Designing a minibinder against a Sphingomonadaceae STAS domain-containing protein

Target, a STAS domain-containing protein from Sphingomonadaceae: MSVTIGQDRIILTGAATVEDAERLLAALLDHPTHVIDVSSLVRAHLAVVQLLHAAGRPLSGVPQDNFLREVVLGPLMNP

Starting binder: PHNLKEALKMVTKKDIEKVKKEAKKIIKKAKEQGKTELAELIEDFLDDMKFQIAIIYVMGKSPQWLVNLMKAMLN

All structures and binding outcomes here come from computation, not from experiment.

1. Q: Binder L41 rests against target H45, L46 and F67, binder D44 grazes target H45, and binder Q52 hydrogen-bonds with target A47 and Q50. What do L41→P, D44→N and Q52→R do together?

A: Predicted binding is greatly reduced, and the starting binder remains the parent sequence. No reliable bound arrangement emerges, so there are no new contacts to read. Proline may disrupt the binder's third helix, but the mutations cannot be judged separately.

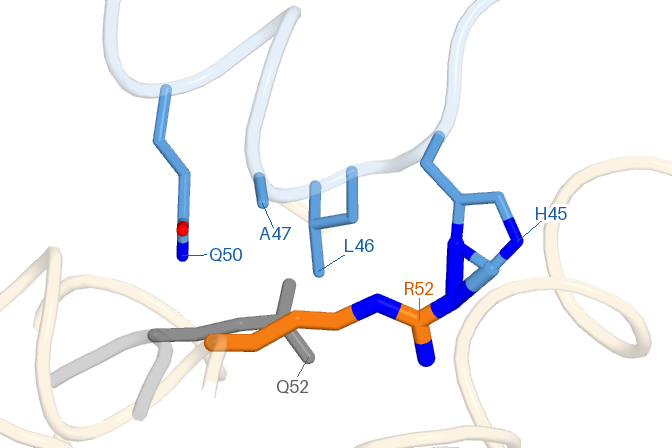
Binder Q52→R near target H45, L46, A47 and Q50, with the old side chain gray, the new one orange and target residues blue. Each close-up shows one of several predicted models, with close polar atoms joined by dashes; the text follows the consensus of the predictions, so the two can differ.

2. Q: Binder L41 touches target H45, L46 and F67, while binder M59, in helix 4, touches target L25, L51, A54 and A55. How does the pair L41→T and M59→I fare?

A: It is strongly disfavored by the calculation. T41 keeps only target F67, and I59 only target L51 and A54. These shorter, beta-branched side chains probably cover less of the hydrophobic surface.

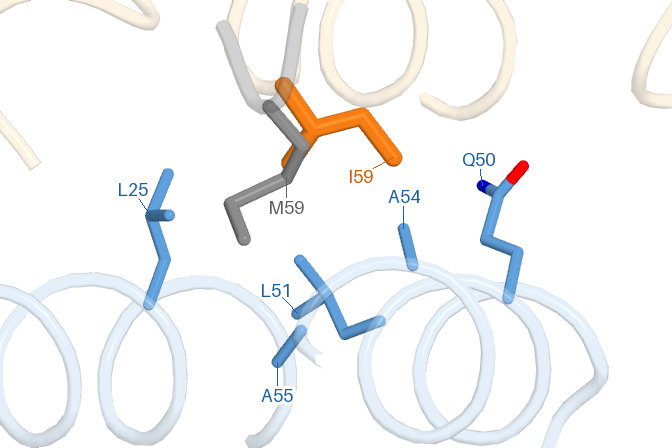
Binder M59→I with target L25, Q50, L51, A54 and A55.

3. Q: Binder F45, in helix 3, lies against target L46. What is the effect of F45→S?

A: The predicted effect is positive, and S45 joins the parent sequence. Serine still touches target L46, as binder Q52 now does, and binder D48 gains contact with target V18 and a hydrogen bond to target H45. Removing the bulky ring may let these neighbors settle closer.

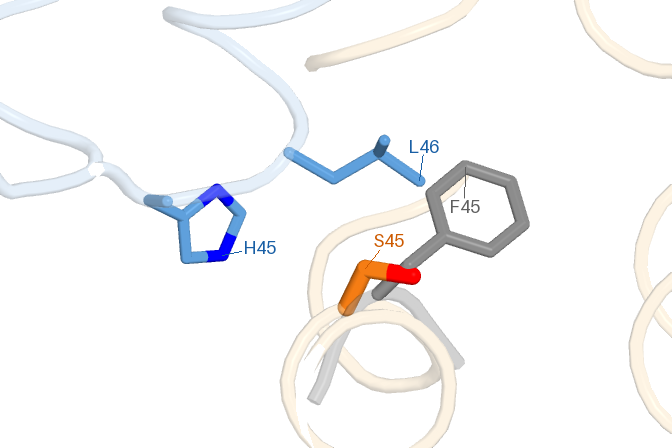
Binder F45→S with target H45 and L46.

4. Q: Binder E37 touches target F67 near the like-charged target D65. Binder Q52 contacts target L46 and hydrogen-bonds with target A47 and Q50, and binder I55 meets target L51. What follows from E37→Q, Q52→H and I55→V?

A: Predicted binding is essentially unchanged, so the parent sequence stays. The new residues keep their packing partners and the charge repulsion disappears, but the side-chain hydrogen bonds from binder positions 48 and 52 are lost. Gains and losses may cancel.

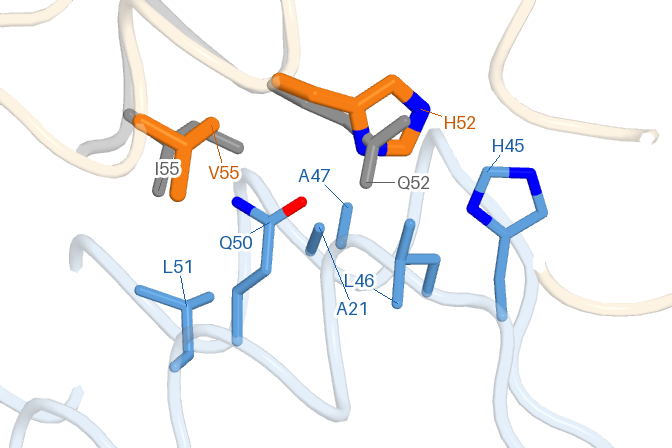
Binder Q52→H and I55→V with target A21, H45, L46, A47, Q50 and L51.

5. Q: Binder E37 and L41 share target F67, and L41 also reaches target H45 and L46. Binder L69, in helix 5, contacts target Q50 and H53. What happens with E37→K, L41→P and L69→N?

A: The set is predicted to destabilize the complex. K37 and P41 touch only target F67, while N69 hydrogen-bonds to target H53 but leaves target Q50. Lost packing and a proline within a helix probably outweigh the relief of charge repulsion.

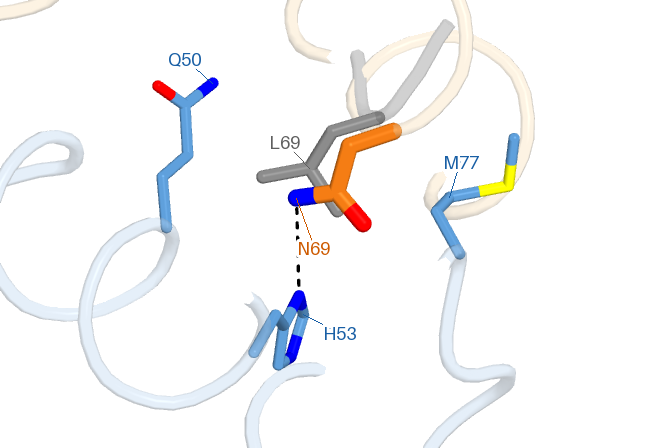
Binder L69→N with target Q50, H53 and M77.

6. Q: Binder L4, in helix 1, touches target E22, and binder L38, in helix 3, touches target F67. What do L4→P and L38→Y do?

A: The predicted effect is about neutral, and neither is kept. P4 meets target L25 instead, and Y38 stays on target F67. Contacts elsewhere are both gained and lost, perhaps in balance.

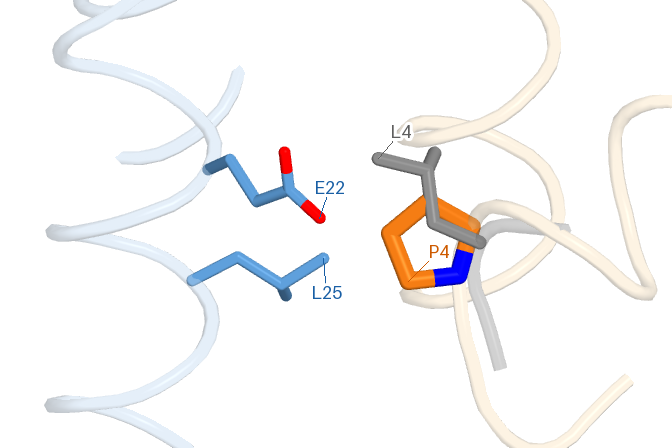
Binder L4→P with target E22 and L25.

7. Q: Binder I55, in helix 4, sits against target L51, and binder L66, in helix 5, against target Q50. How do I55→Q and L66→I fare?

A: Predicted binding is improved, and both enter the parent sequence. Q55 keeps target L51 and hydrogen-bonds to the backbone of target A47, while I66 stays on target Q50. Binder F51 gains target A21 and E22, although binder Q52 loses some hydrogen bonding. Glutamine may help by combining packing with a polar tip, but this trial does not isolate it.

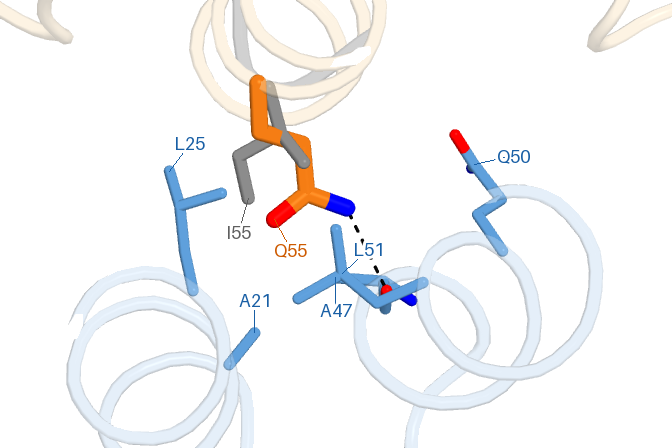
Binder I55→Q with target A21, L25, A47, Q50 and L51.

8. Q: Binder L38 leans on target F67, and binder I56 only brushes target Q50 and A54. What comes of L38→D and I56→F?

A: The predicted effect is strongly negative, and the binder cannot be placed on the target with confidence. A carboxylate beside the target's aromatic ring could be costly, as could crowding by the new phenylalanine.

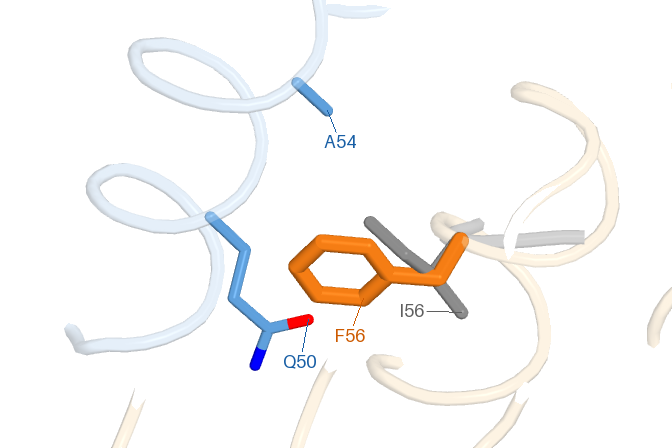
Binder I56→F, overlaid on the parent's pose, with target Q50 and A54.

9. Q: Binder W65, in helix 5, covers target Q50, H53 and A54. What does W65→F do?

A: The calculation shows no clear preference, and the parent sequence retains W65. F65 keeps target H53 and A54 but not Q50, while binder L69 gains target V49 and binder M73 gains target V71. The smaller ring appears sufficient.

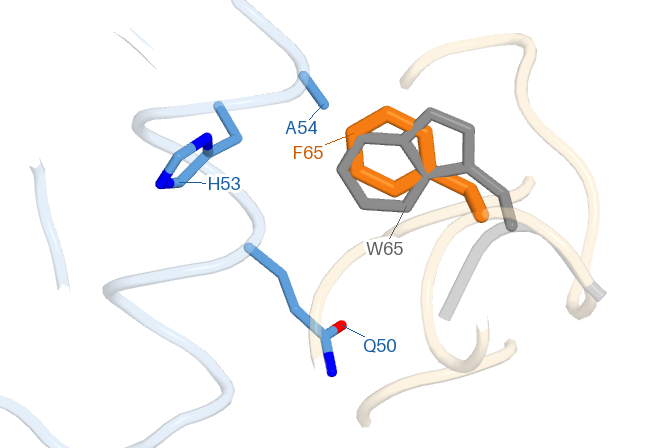
Binder W65→F with target Q50, H53 and A54.

10. Q: Binder Q52, in helix 4, touches target A47 and hydrogen-bonds to target Q50. What is the effect of Q52→P?

A: Predicted binding is reduced. P52 offers only a backbone hydrogen bond to target Q50, binder Q55 shifts from target A47 to target A21 and Q50, and binder D48 loses target V18. The cost likely comes from removing glutamine's contacts and straining the helix.

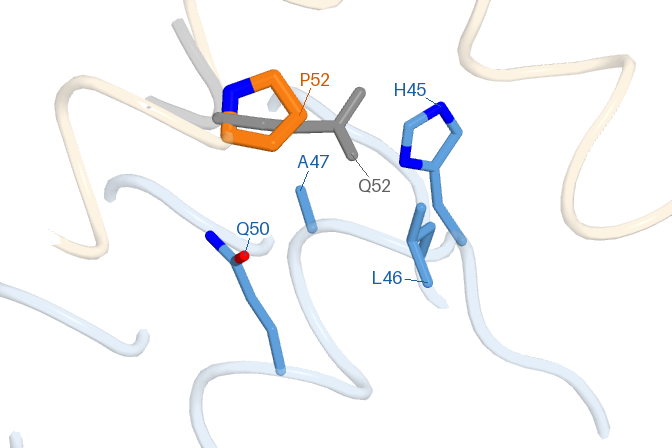
Binder Q52→P with target H45, L46, A47 and Q50.

11. Q: Binder Q52 engages target A47 and Q50, and binder W65 spans target Q50, H53 and A54. What happens with Q52→Y and W65→S?

A: Together they are predicted to destabilize the complex greatly. Y52 adds contact with target V18 and a hydrogen bond to target H45, but S65 scarcely reaches target H53. Since phenylalanine is tolerated at binder position 65, losing the ring is a plausible cause, though the tyrosine may contribute.

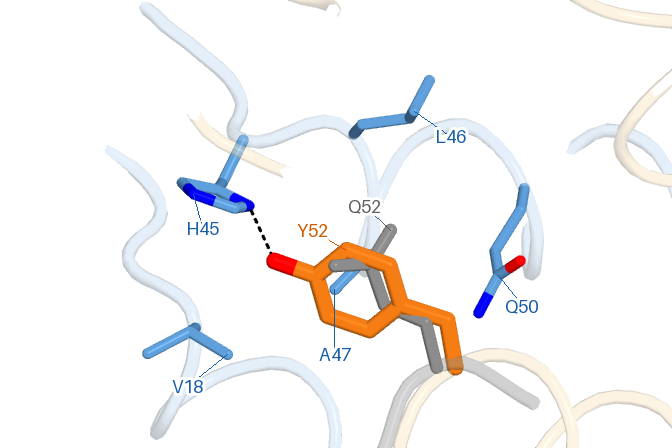
Binder Q52→Y with target V18, H45, L46, A47 and Q50.

12. Q: Binder E37 lies on target F67, close to the negative charge of target D65. How does E37→W fare?

A: Predicted binding stays about level, and E37 remains. W37 removes the repulsion and spreads over target F67, E70 and V71, but binder L38 loses target F67. The large ring may simply trade one contact for another.

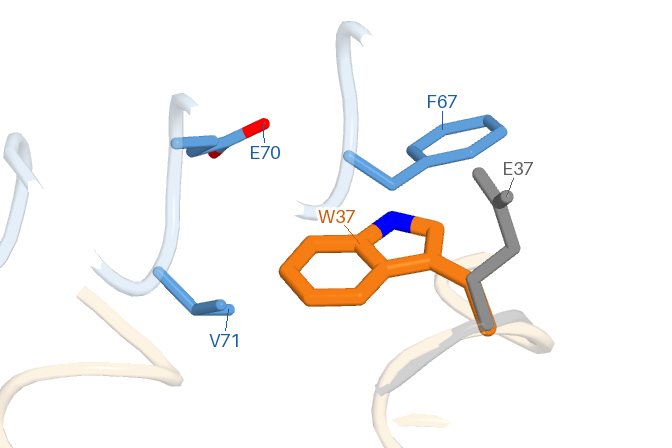
Binder E37→W with target F67, E70 and V71.

13. Q: Binder E37 and L38 both touch target F67. Binder D48, in a loop, contacts target V18 and hydrogen-bonds to target H45. What do E37→P, L38→V and D48→E do?

A: They are neither favored nor disfavored by the calculation, and none is carried forward. P37 and V38 still meet target F67, and E48 touches target V18 and H45 without the hydrogen bond. Preserved packing may explain the tolerance.

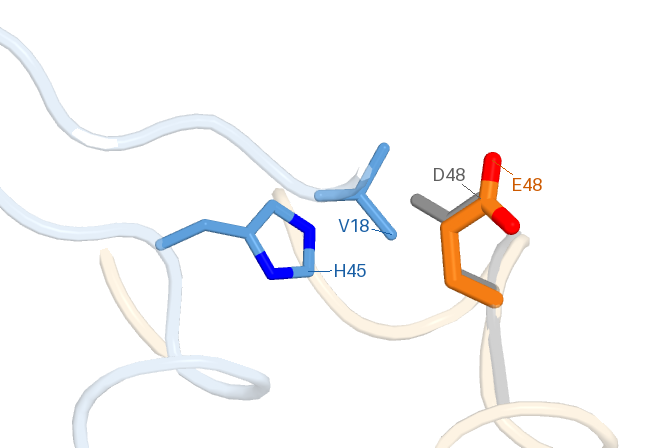
Binder D48→E with target V18 and H45.

14. Q: Binder I56 skims target Q50 and A54, binder W65 covers target Q50, H53 and A54, and binder I66 touches target Q50. What follows from I56→L, W65→F and I66→L?

A: The combination is predicted to stabilize the complex and becomes the parent sequence. L56 settles onto target Q50, F65 holds target H53 and A54, and the restored L66 reaches target L46. Binder Q55 now hydrogen-bonds to target Q50 and the backbone of target A21 instead of A47. Because W65→F alone is neutral, a better fit by the leucines is a likely reason.

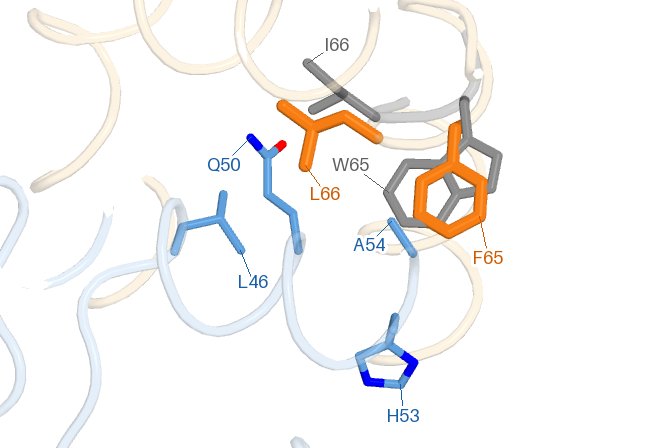
Binder W65→F and I66→L with target L46, Q50, H53 and A54.

15. Q: Binder L41 contacts target H45, L46 and F67, and binder V58, in helix 4, contacts target L25. What is the effect of L41→F and V58→W?

A: The predicted effect is negative. F41 adds target V49 and V72, and W58 adds target L29, yet binder Q55 trades its hydrogen bonds for one to target A47, and binder L69 loses target V49. The larger rings may push their neighbors out of place.

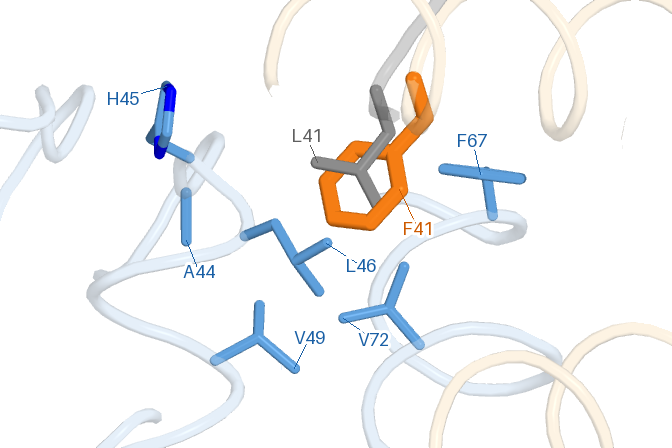
Binder L41→F with target A44, H45, L46, V49, F67 and V72.

16. Q: Binder Q52 packs and hydrogen-bonds with target A47 and Q50, while binder V58 rests on target L25. How do Q52→I and V58→A fare?

A: The calculation disfavors the pair. Both new residues keep their packing partners, but I52 cannot form the side-chain hydrogen bond to the backbone of target A47. Binder M59, L69 and M70 lose target L51, V49 and L46, respectively. The missing bond and looser packing may both matter.

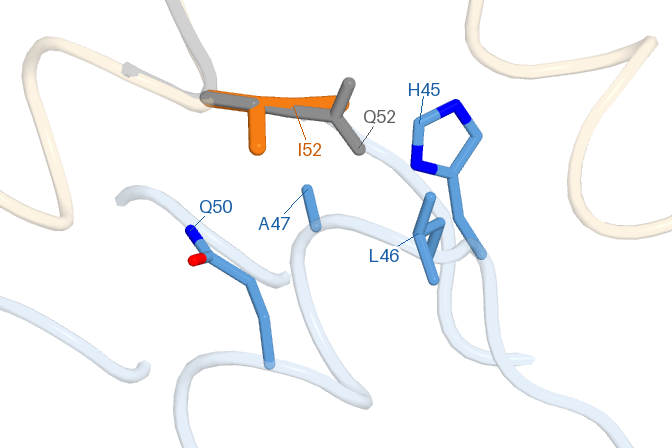
Binder Q52→I with target H45, L46, A47 and Q50.

17. Q: Binder D48 touches target V18 and hydrogen-bonds to target H45, whereas binder N68 has no lasting target contact. What do D48→E and N68→D do?

A: Predicted binding barely moves, and the parent sequence stands. E48 keeps both partners but not the hydrogen bond, and D68 stays off the interface. That bond therefore seems dispensable.

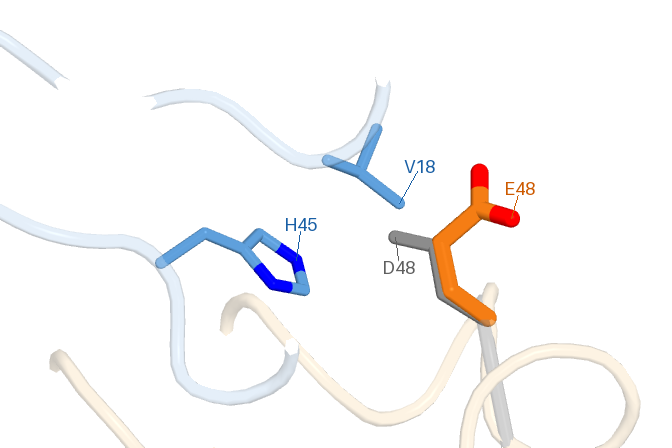
Binder D48→E with target V18 and H45.

18. Q: Binder D44 lightly brushes target H45, and binder D48 engages target V18 and H45. What comes of D44→Q and D48→W?

A: The predicted effect is negligible, so neither is adopted. Q44 makes a backbone hydrogen bond to target H45, and W48 lies against target V18 and H45 without aspartate's hydrogen bond. The binder's loop apparently accommodates very different side chains.

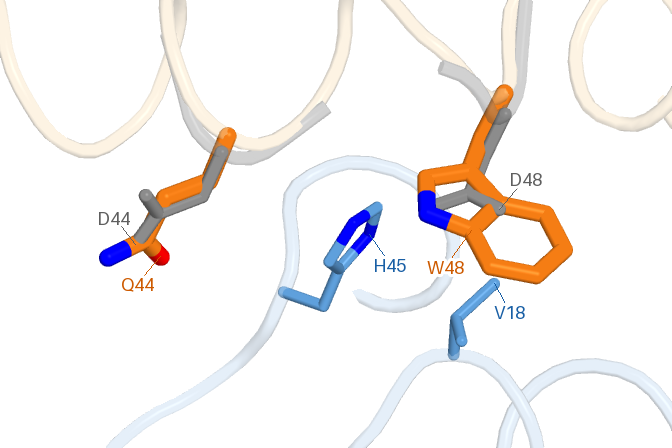
Binder D48→W and D44→Q with target V18 and H45.

19. Q: Binder M59 touches target L25, L51, A54 and A55, binder Q64 makes no persistent contact, and binder M73 meets target V71 and V72. What happens with M59→L, Q64→E and M73→L?

A: Predicted binding is roughly unchanged, and the parent sequence is retained. L59 keeps target L25 and A54, L73 keeps target V72, and E64 stays clear. Binder V58 gains target L29. Leucine seems to preserve enough hydrophobic contact to replace either methionine.

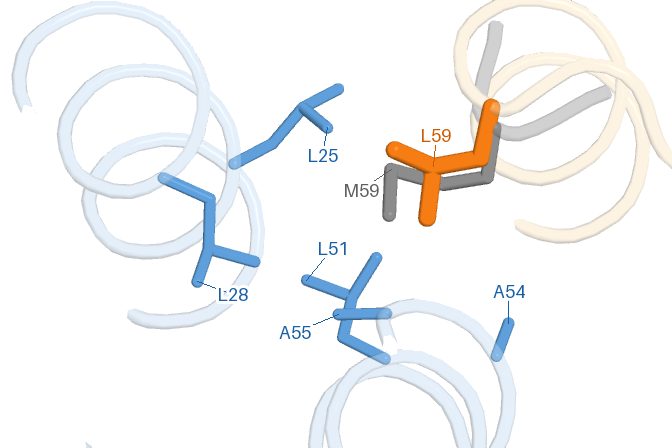
Binder M59→L with target L25, L28, L51, A54 and A55.

The best design overall comes from trial 14. It differs from the start by F45→S, I55→Q, I56→L and W65→F, and its predicted binding is greatly improved, with a confidently modelled interface.

Final binder: PHNLKEALKMVTKKDIEKVKKEAKKIIKKAKEQGKTELAELIEDSLDDMKFQIAQLYVMGKSPQFLVNLMKAMLN

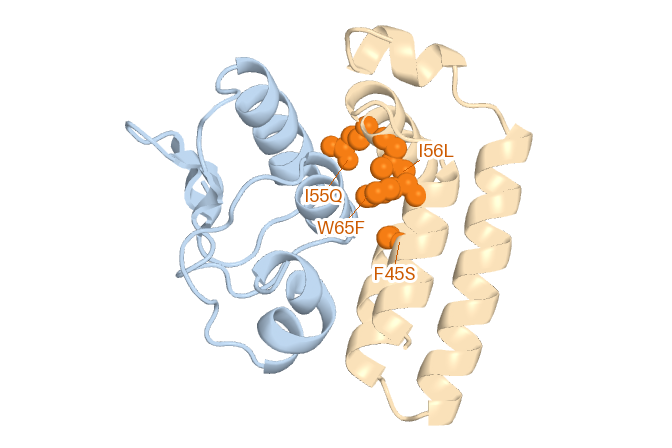
The final complex, with the target pale blue, the binder pale orange and side chains that differ from the start as orange spheres.

The predictions favor a binder whose helices 3 to 5 cover the target's hydrophobic surface with well-fitted side chains. Binder L41 lies on target H45, L46 and F67, and every trial replacing it is disfavored, though always alongside other mutations. Binder F51, V58 and M59 cover the patch around target V18, L25 and L51, with leucine tolerated at 59. Leucines at binder positions 56, 66 and 69, with an aromatic ring at 65, cover target L46, Q50, H53 and A54. Amid this packing, the calculation favors a small serine at binder position 45 and glutamines at 52 and 55, which hydrogen-bond to the target's backbone and its Q50. Histidine appears tolerable at binder position 52, and binder positions 37 and 48 accept varied chemistry.

The predictions argue against proline at binder position 52 and phenylalanine at 45. With less certainty, because the mutations come in groups, they also discourage proline, threonine or phenylalanine at 41, aspartate at 38, phenylalanine at 56, serine at 65, and much larger or smaller side chains at 58.